# Side-chain changes in a nanobody against a YmaF family protein

The target was a YmaF family protein from Desulfosporosinus.

Target sequence: MRTGLTHVHSFSFVTSVNDQHSHTIAGQTSLGAAYGVSHVHCYKGTTSWNSGHVHYYSNITGPAIYLADGSHVHCHRGTTAMENNHSHSYCGTDYPSC

Starting nanobody, numbered sequentially rather than by an antibody scheme: QVQLVETGGGLVQPGGSLRLSCTASGFTSDYELMTWYRQAPGKQRELVAVIFTDDDTANYTDSVRGRFTISRDNTKNMVYLQMNSLKPEDTAVYYCNVGSSESWGQGTQVTVSS

Predicted structure:
């Protein structure tokens, strides 16, 4: 029987506006990692291309937030890597998974 | 089926350093992640650091970011945790894990005490 760590979440959300533009952060997380009585996921990638560049990102989500239907989501929060002398913050929720 | 052996723990003073090692064996598949966890007395096991096995991208919880470094050797079966600027709050038994394995080693005790 699985413990709920063999799934991933898709995500797509927009960064903060900085230097008069923003980027989309979209992708798929890693499989789950144990975190107390809950779990988290790791993620990495590059943003969408905008204004001549992309930004790298990598982080760990918050713990599972369960929805009324029994599925769950995780919060993604952080700051992208610096590129062209700026970075972007982000704060978003991924798509539900079970 | 996975066997995990953690070594390198010990007693150090605040501000000191330790390097933990983990050997994983008894598996036949690739793992996406290798991880370090820790558990202090009376607390739940918490994630410390992760490393992606395809390109060694690493990430850390906020409490250790900038002080700890996770790494791997050239084989896929060893993972390390370099711990610098140790604080009493880092006192715990440290465990490694691979993928979503439900098997755990005995861990290695790290004690940071003045």
């Amino acid at each position: 029987m699985r413990t709920g760590l063999t799934h991933v979440h898709s995500f797509s959300f927009v960064t903060s506006v900085n230097d008069q533009h923003s980027h989309t952060i979209a992708g798929q997380t890693s499989l789950g990692a144990a975190y107390g009585v809950s779990h988290v996921h790791c993620y990495k990638g590059t943003t969408s291309w905008n204004s001549g560049h992309v930004h790298y990102y990598s982080n760990i989500t918050g713990p599972a937030i369960y929805l009324a239907d029994g599925s769950h989501v995780h919060c993604h929060r952080g700051t992208t890597a610096m590129e062209n002398n700026h970075s972007h913050s982000y704060c978003g929720t991924d798509y539900p998974s079970c | 089926q996975v066997q995990l052996v953690e070594t390198g723990g010990g007693l150090v003073q605040p501000g000191g350093s330790l390097r933990l090692s983990c050997t994983a064996s008894g598996f036949t598949s690739d793992y996406e992640l290798m991880t370090w966890y820790r558990q202090a007395p009376g607390k739940q096991r918490e994630l410390v650091a992760v490393i992606f096995t395809d390109d060694d991208t690493a990430n850390y919880t906020d409490s250790v970011r900038g002080r700890f470094t996770i790494s791997r050797d050239n084989t896929k079966n060893m993972v390390y945790l370099q711990m610098n600027s140790l604080k009493p709050e880092d006192t715990a038994v440290y465990y490694c894990n691979v993928g979503s394995s439900e098997s755990w080693g005995q861990g290695t005790q790290v004690t940071v005490s003045s």

None of these binders was made or tested, and every structure and binding effect is a computed prediction.

## Step 1: L33S

Binder Leu33, in CDR1, was shortened to serine. Its contacts were unknown because the starting design had no reliable pose. Here L33S lowered predicted binding, and the start remained the current lead. The variant could not be placed either, so no contacts explained the drop.

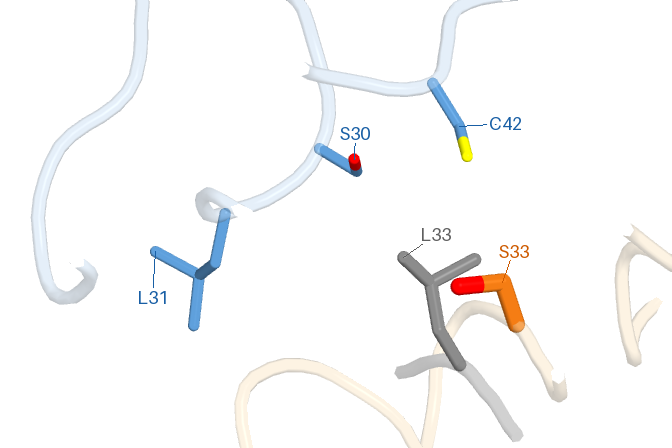
L33S near target Ser30, Leu31 and Cys42, with the old side chain gray, the new one orange and target residues blue. Dashes in these pictures mark polar contacts in a single prediction; some don't hold up in repeat predictions, and the text doesn't count them.

## Step 2: L33W

The same leucine became tryptophan. In simulations of the complex, the L33W variant was predicted to bind less favorably than the current lead. Its placement stayed uncertain, and extra hydrophobic bulk alone was apparently not enough.

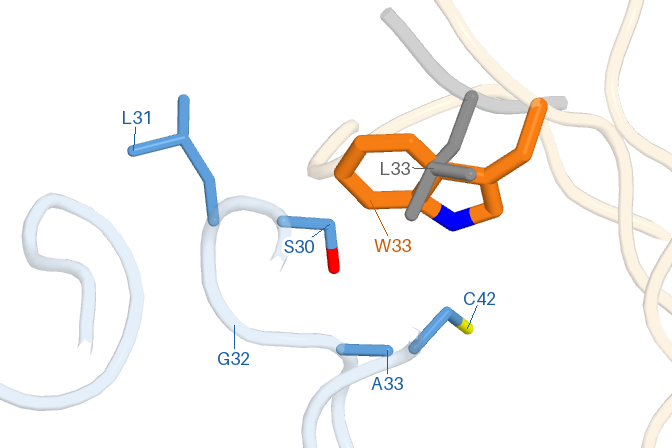
L33W with target Ser30 through Ala33 and Cys42.

## Step 3: D54H

Binder Asp54, in CDR2 and also without assignable contacts, became histidine. Bearing D54H, the binder was predicted to bind less strongly. Losing the negative charge may have mattered, but there was no dependable structure to show it.

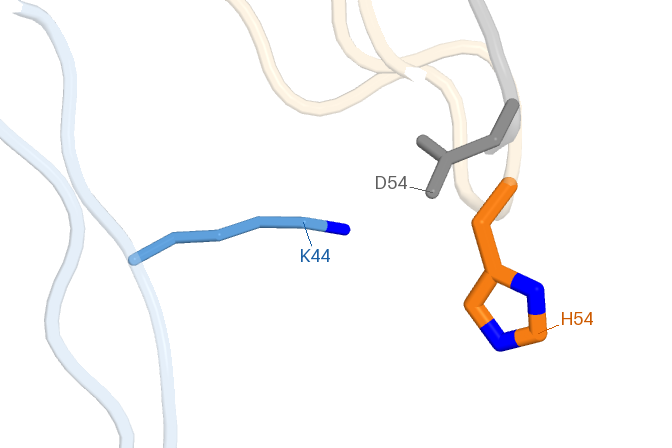
D54H beside target Lys44.

## Step 4: L33F

Binder Leu33, still without known partners, became phenylalanine. Here L33F raised predicted binding, and the variant became the current lead.

The complex now had a defined pose, with Phe33 resting against target Ser30 and Ala33. Such small residues leave nearby backbone accessible, and a flat ring of moderate size may have covered that surface better than branched leucine, tiny serine or larger tryptophan.

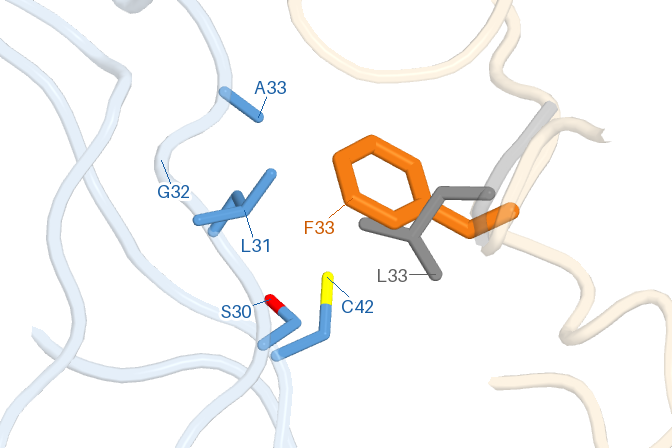
L33F alongside target Ser30 through Ala33 and Cys42.

## Step 5: V50I

Binder Val50, in CDR2, lay against target Cys42 and Ile60 and was enlarged to isoleucine. In simulations, the V50I variant was predicted to bind about as favorably as the current lead, so valine stayed.

Isoleucine kept both partners, suggesting that this hydrophobic patch tolerated another carbon without rewarding it. Nearby, binder Leu47 reached target Ile60. Binder Asn59 gained packing against target Ser58, and its backbone-directed hydrogen bond moved from that residue to target Asn59.

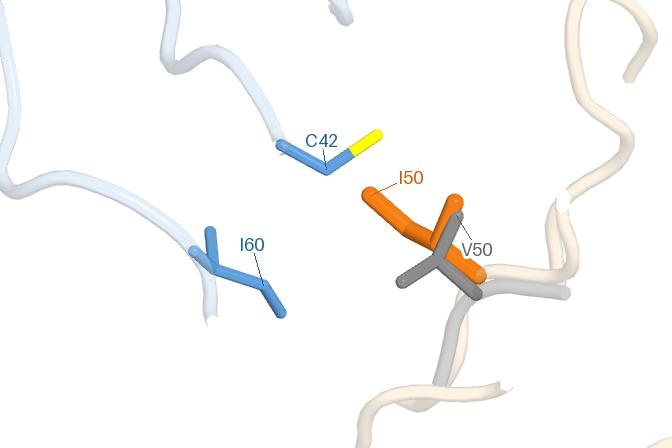
V50I with target Cys42 and Ile60.

## Step 6: G99D

Binder Gly99, in CDR3, only grazed target Gly32 and was replaced by aspartate. Bearing G99D, the binder was predicted to bind far less strongly. It no longer had a reliable pose. So slight a contact did not explain the loss, though the loop may have needed glycine's small size or backbone freedom.

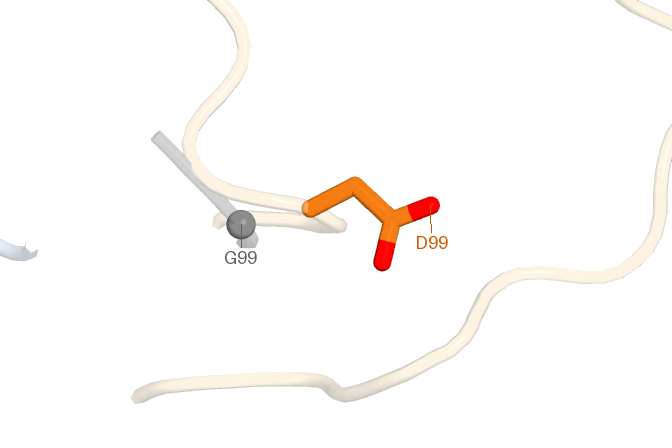
G99D, with no target residue near enough to be drawn.

## Step 7: D55V

Valine replaced binder Asp55, a CDR2 residue that formed a salt bridge with target Lys44. Here D55V sharply lowered predicted binding. No clear pose remained, plausibly because a nonpolar side chain could not pair with the lysine's positive charge.

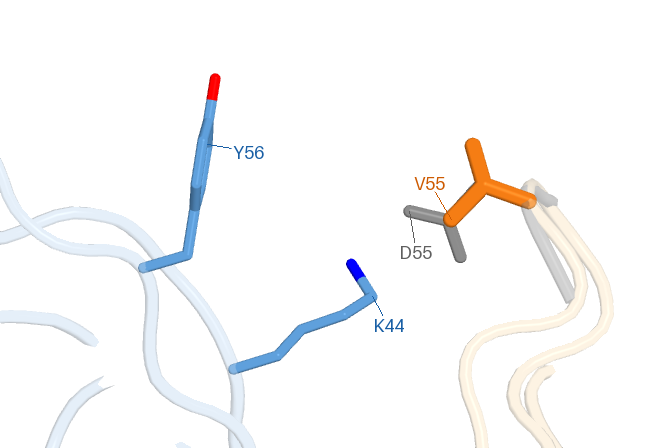
D55V near target Lys44 and Tyr56.

## Step 8: D54Q

Binder Asp54, which also formed a salt bridge with target Lys44, became glutamine. In simulations, the D54Q variant was computed to bind far less favorably than the current lead. It could not be placed with confidence. Glutamine can hydrogen bond but is neutral, which suggested that polarity was no substitute for charge.

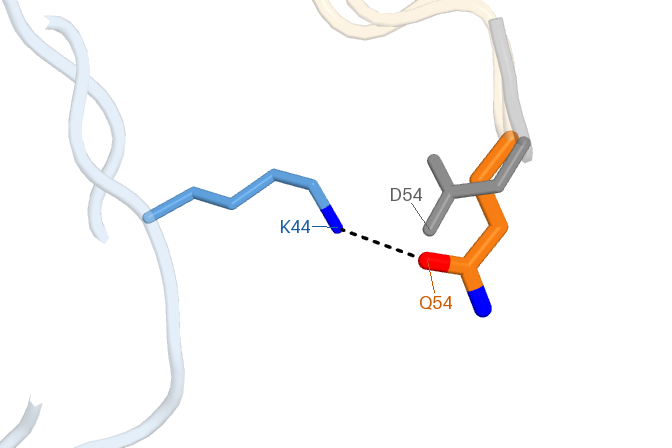
D54Q next to target Lys44.

## Step 9: S100Y

Binder Ser100, in CDR3, touched target Leu5 and hydrogen bonded to the backbone of target Gly32. Bearing the S100Y substitution, the binder was predicted to bind much less strongly. The pose became uncertain, perhaps because a large, rigid ring could not fit so close to the target's loop.

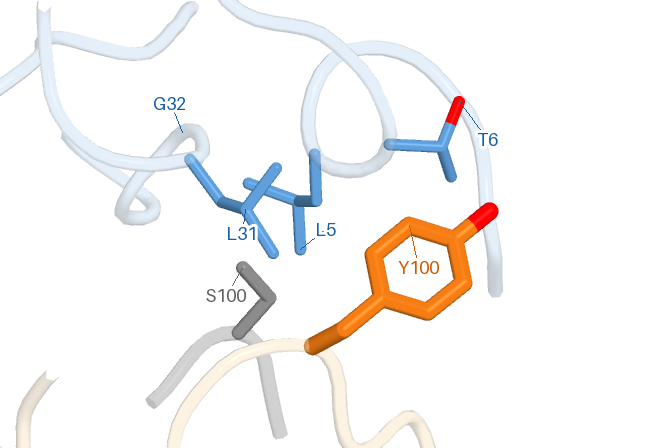
S100Y with target Leu5, Thr6, Leu31 and Gly32.

## Step 10: F33I

Isoleucine replaced binder Phe33, whose ring covered target Ser30 and Ala33. Here F33I greatly lowered predicted binding. Like the original leucine, isoleucine gave no settled pose, so shape seemed to count for more than hydrophobicity alone.

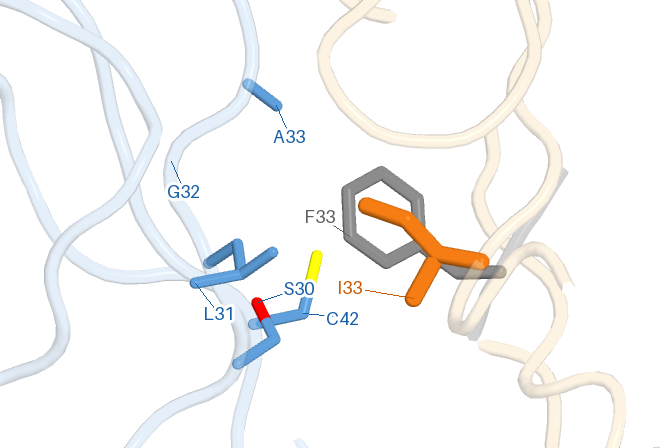
F33I near target Ser30 through Ala33 and Cys42.

## Step 11: E32L/F33L

Two CDR1 residues became leucine. Binder Glu32 had touched target Ser30 and hydrogen bonded to the backbone of target Leu31, while binder Phe33 had met target Ser30 and Ala33. In simulations, the E32L/F33L variant was predicted to bind far less favorably than the current lead.

No trustworthy pose survived. Removing the ring might have been enough, and leucine's side chain could not replace the hydrogen bond, but the cost of E32L itself was not isolated.

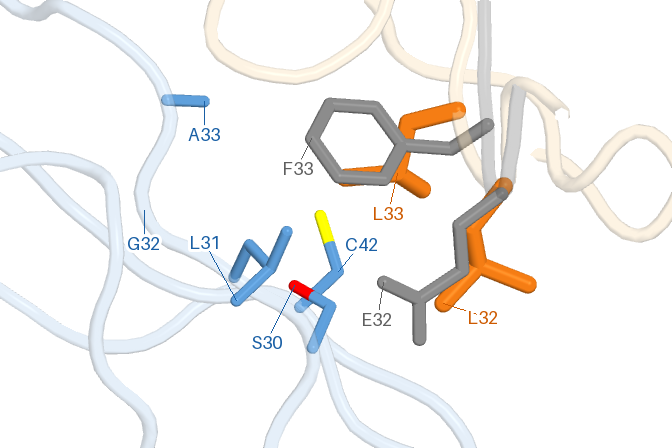
E32L/F33L with target Ser30 through Ala33 and Cys42.

## Step 12: F52R/N59D

In CDR2, binder Phe52 became arginine and binder Asn59 became aspartate. The ring had lain across target Cys42, Tyr43 and Lys44. The asparagine had hydrogen bonded to the side chain and backbone of target Ser58 and touched target Asn59 and Ile60. Bearing F52R/N59D, the binder was predicted to bind far less strongly.

Its position was unresolved. Arginine may have repelled target Lys44, and aspartate lacks asparagine's hydrogen bond donor, but neither change could be singled out.

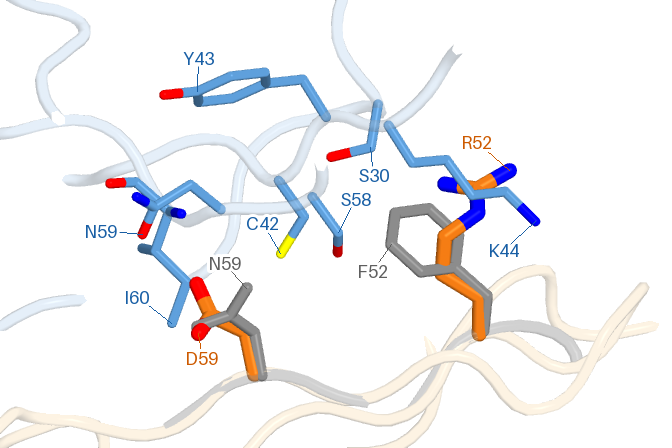
F52R/N59D laid onto the earlier design's pose, with target Ser30, Cys42 through Lys44 and Ser58 through Ile60.

## Step 13: D55A

Binder Asp55, paired with target Lys44, was trimmed to alanine. Here D55A lowered predicted binding steeply, leaving no reliable pose. Since small alanine fared like branched valine, the missing carboxylate was a likelier cause than crowding.

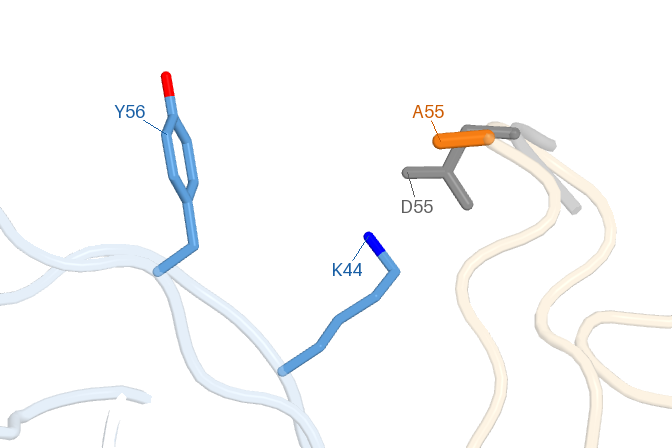
D55A beside target Lys44 and Tyr56.

## Step 14: D54E

Binder Asp54, the other acid at target Lys44, was lengthened to glutamate. In simulations, the D54E variant was computed to bind less favorably than the current lead.

The salt bridge survived, while binder Asn59 gained packing against target Ser58 and lost it against target Ile60. Keeping the charge probably made the loss milder than with glutamine, but the longer reach may have disturbed the fit of CDR2.

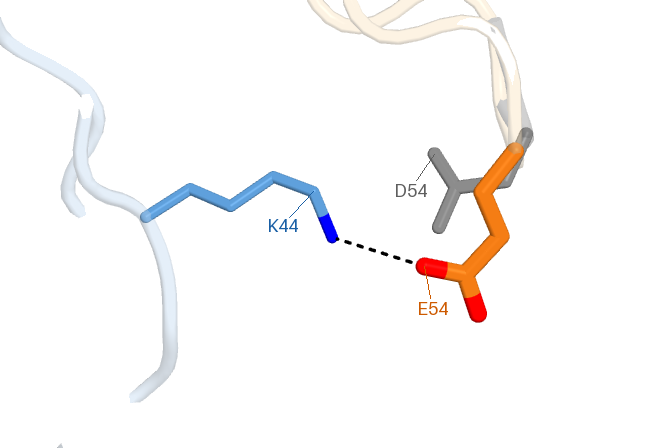
D54E with target Lys44.

## Step 15: D54W

Tryptophan took the place of binder Asp54, opposite target Lys44. Bearing D54W, the binder was predicted to bind much less strongly. No dependable pose emerged, consistent with the lost charge, and the added bulk may also have hurt.

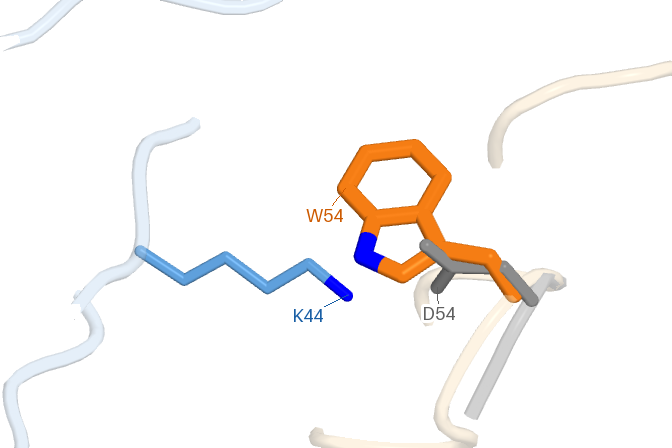
D54W laid onto the earlier design's pose, near target Lys44.

## Step 16: D56G/S100E

Binder Asp56, in CDR2, had no consistent target contact and became glycine. Binder Ser100, which met target Leu5 and hydrogen bonded to the target's Gly32 backbone, became glutamate. Here D56G/S100E raised predicted binding, and both changes joined L33F in the current lead.

Glu100 gave up the hydrogen bond but lay against target Leu5 and Leu31, its flexible chain perhaps fitting where tyrosine had not. Binder Leu47 reached target Ile60, and binder Asn59 gained packing against target Ser58 while losing the bond to its backbone. Glycine may have relaxed the CDR2 turn, but the gain could not be assigned to either change alone.

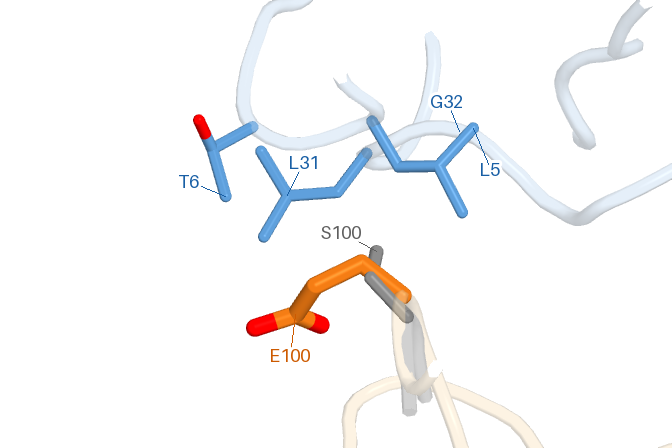
S100E with target Leu5, Thr6, Leu31 and Gly32.

## Step 17: F52W

Binder Phe52, lying over target Cys42, Tyr43 and Lys44, was enlarged to tryptophan. In simulations, the F52W variant was predicted to bind far more favorably than the current lead, which it replaced.

Trp52 kept those partners and also reached target Ser30, while binder Asn59 regained its hydrogen bond to the backbone of target Ser58. The broader ring likely covered the target's strand more fully and spanned the gap to the neighboring loop.

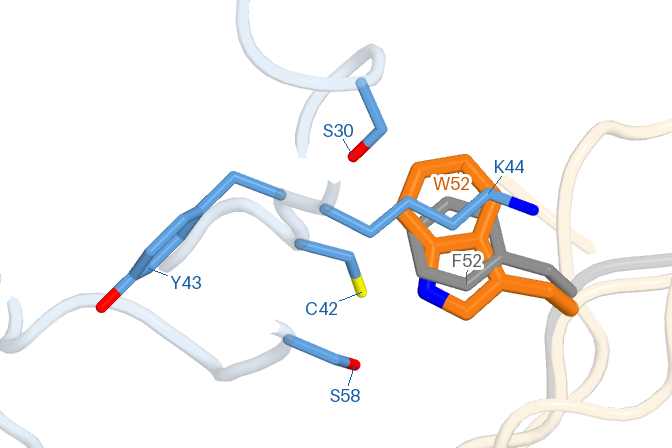
F52W with target Ser30, Cys42, Tyr43, Lys44 and Ser58.

## The final design: L33F/F52W/D56G/S100E

The best design carried L33F/F52W/D56G/S100E. It was predicted to bind far better than the start, although confidence in its modelled interface was only moderate.

Final sequence: QVQLVETGGGLVQPGGSLRLSCTASGFTSDYEFMTWYRQAPGKQRELVAVIWTDDGTANYTDSVRGRFTISRDNTKNMVYLQMNSLKPEDTAVYYCNVGESESWGQGTQVTVSS

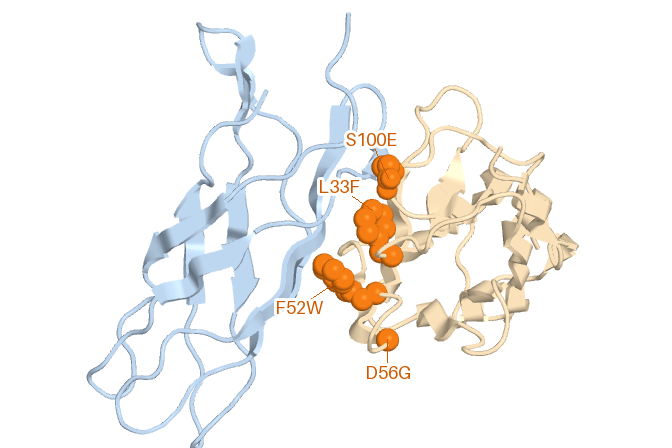
The whole final complex, with the target pale blue, the binder pale orange and side chains that differ from the start as orange spheres.

## What this target wants from a binder

The predictions favored well-sized aromatic rings around target Ser30 and Cys42: phenylalanine at binder position 33 and tryptophan at 52. Beside them, they favored aspartates at both 54 and 55, paired with target Lys44. Valine or isoleucine served at 50, over target Cys42 and Ile60. Glycine was preferred to aspartate at 99, and glutamate at 100 did well together with glycine at 56.

Hydrogen bonds completed the modelled interface, from binder Glu32 and Tyr37 to the backbone of target Leu31 and Ala34, and from binder Thr57 and Asn59 to target Tyr56 and Ser58. Binder Gln44, Leu47 and Glu102 added packing. None of these was changed alone, so their individual value remained open.

The predictions argued against aliphatic, tiny or oversized residues at binder position 33, against removing either acid at 54 or 55 or lengthening the one at 54, and against a bulky ring at 100.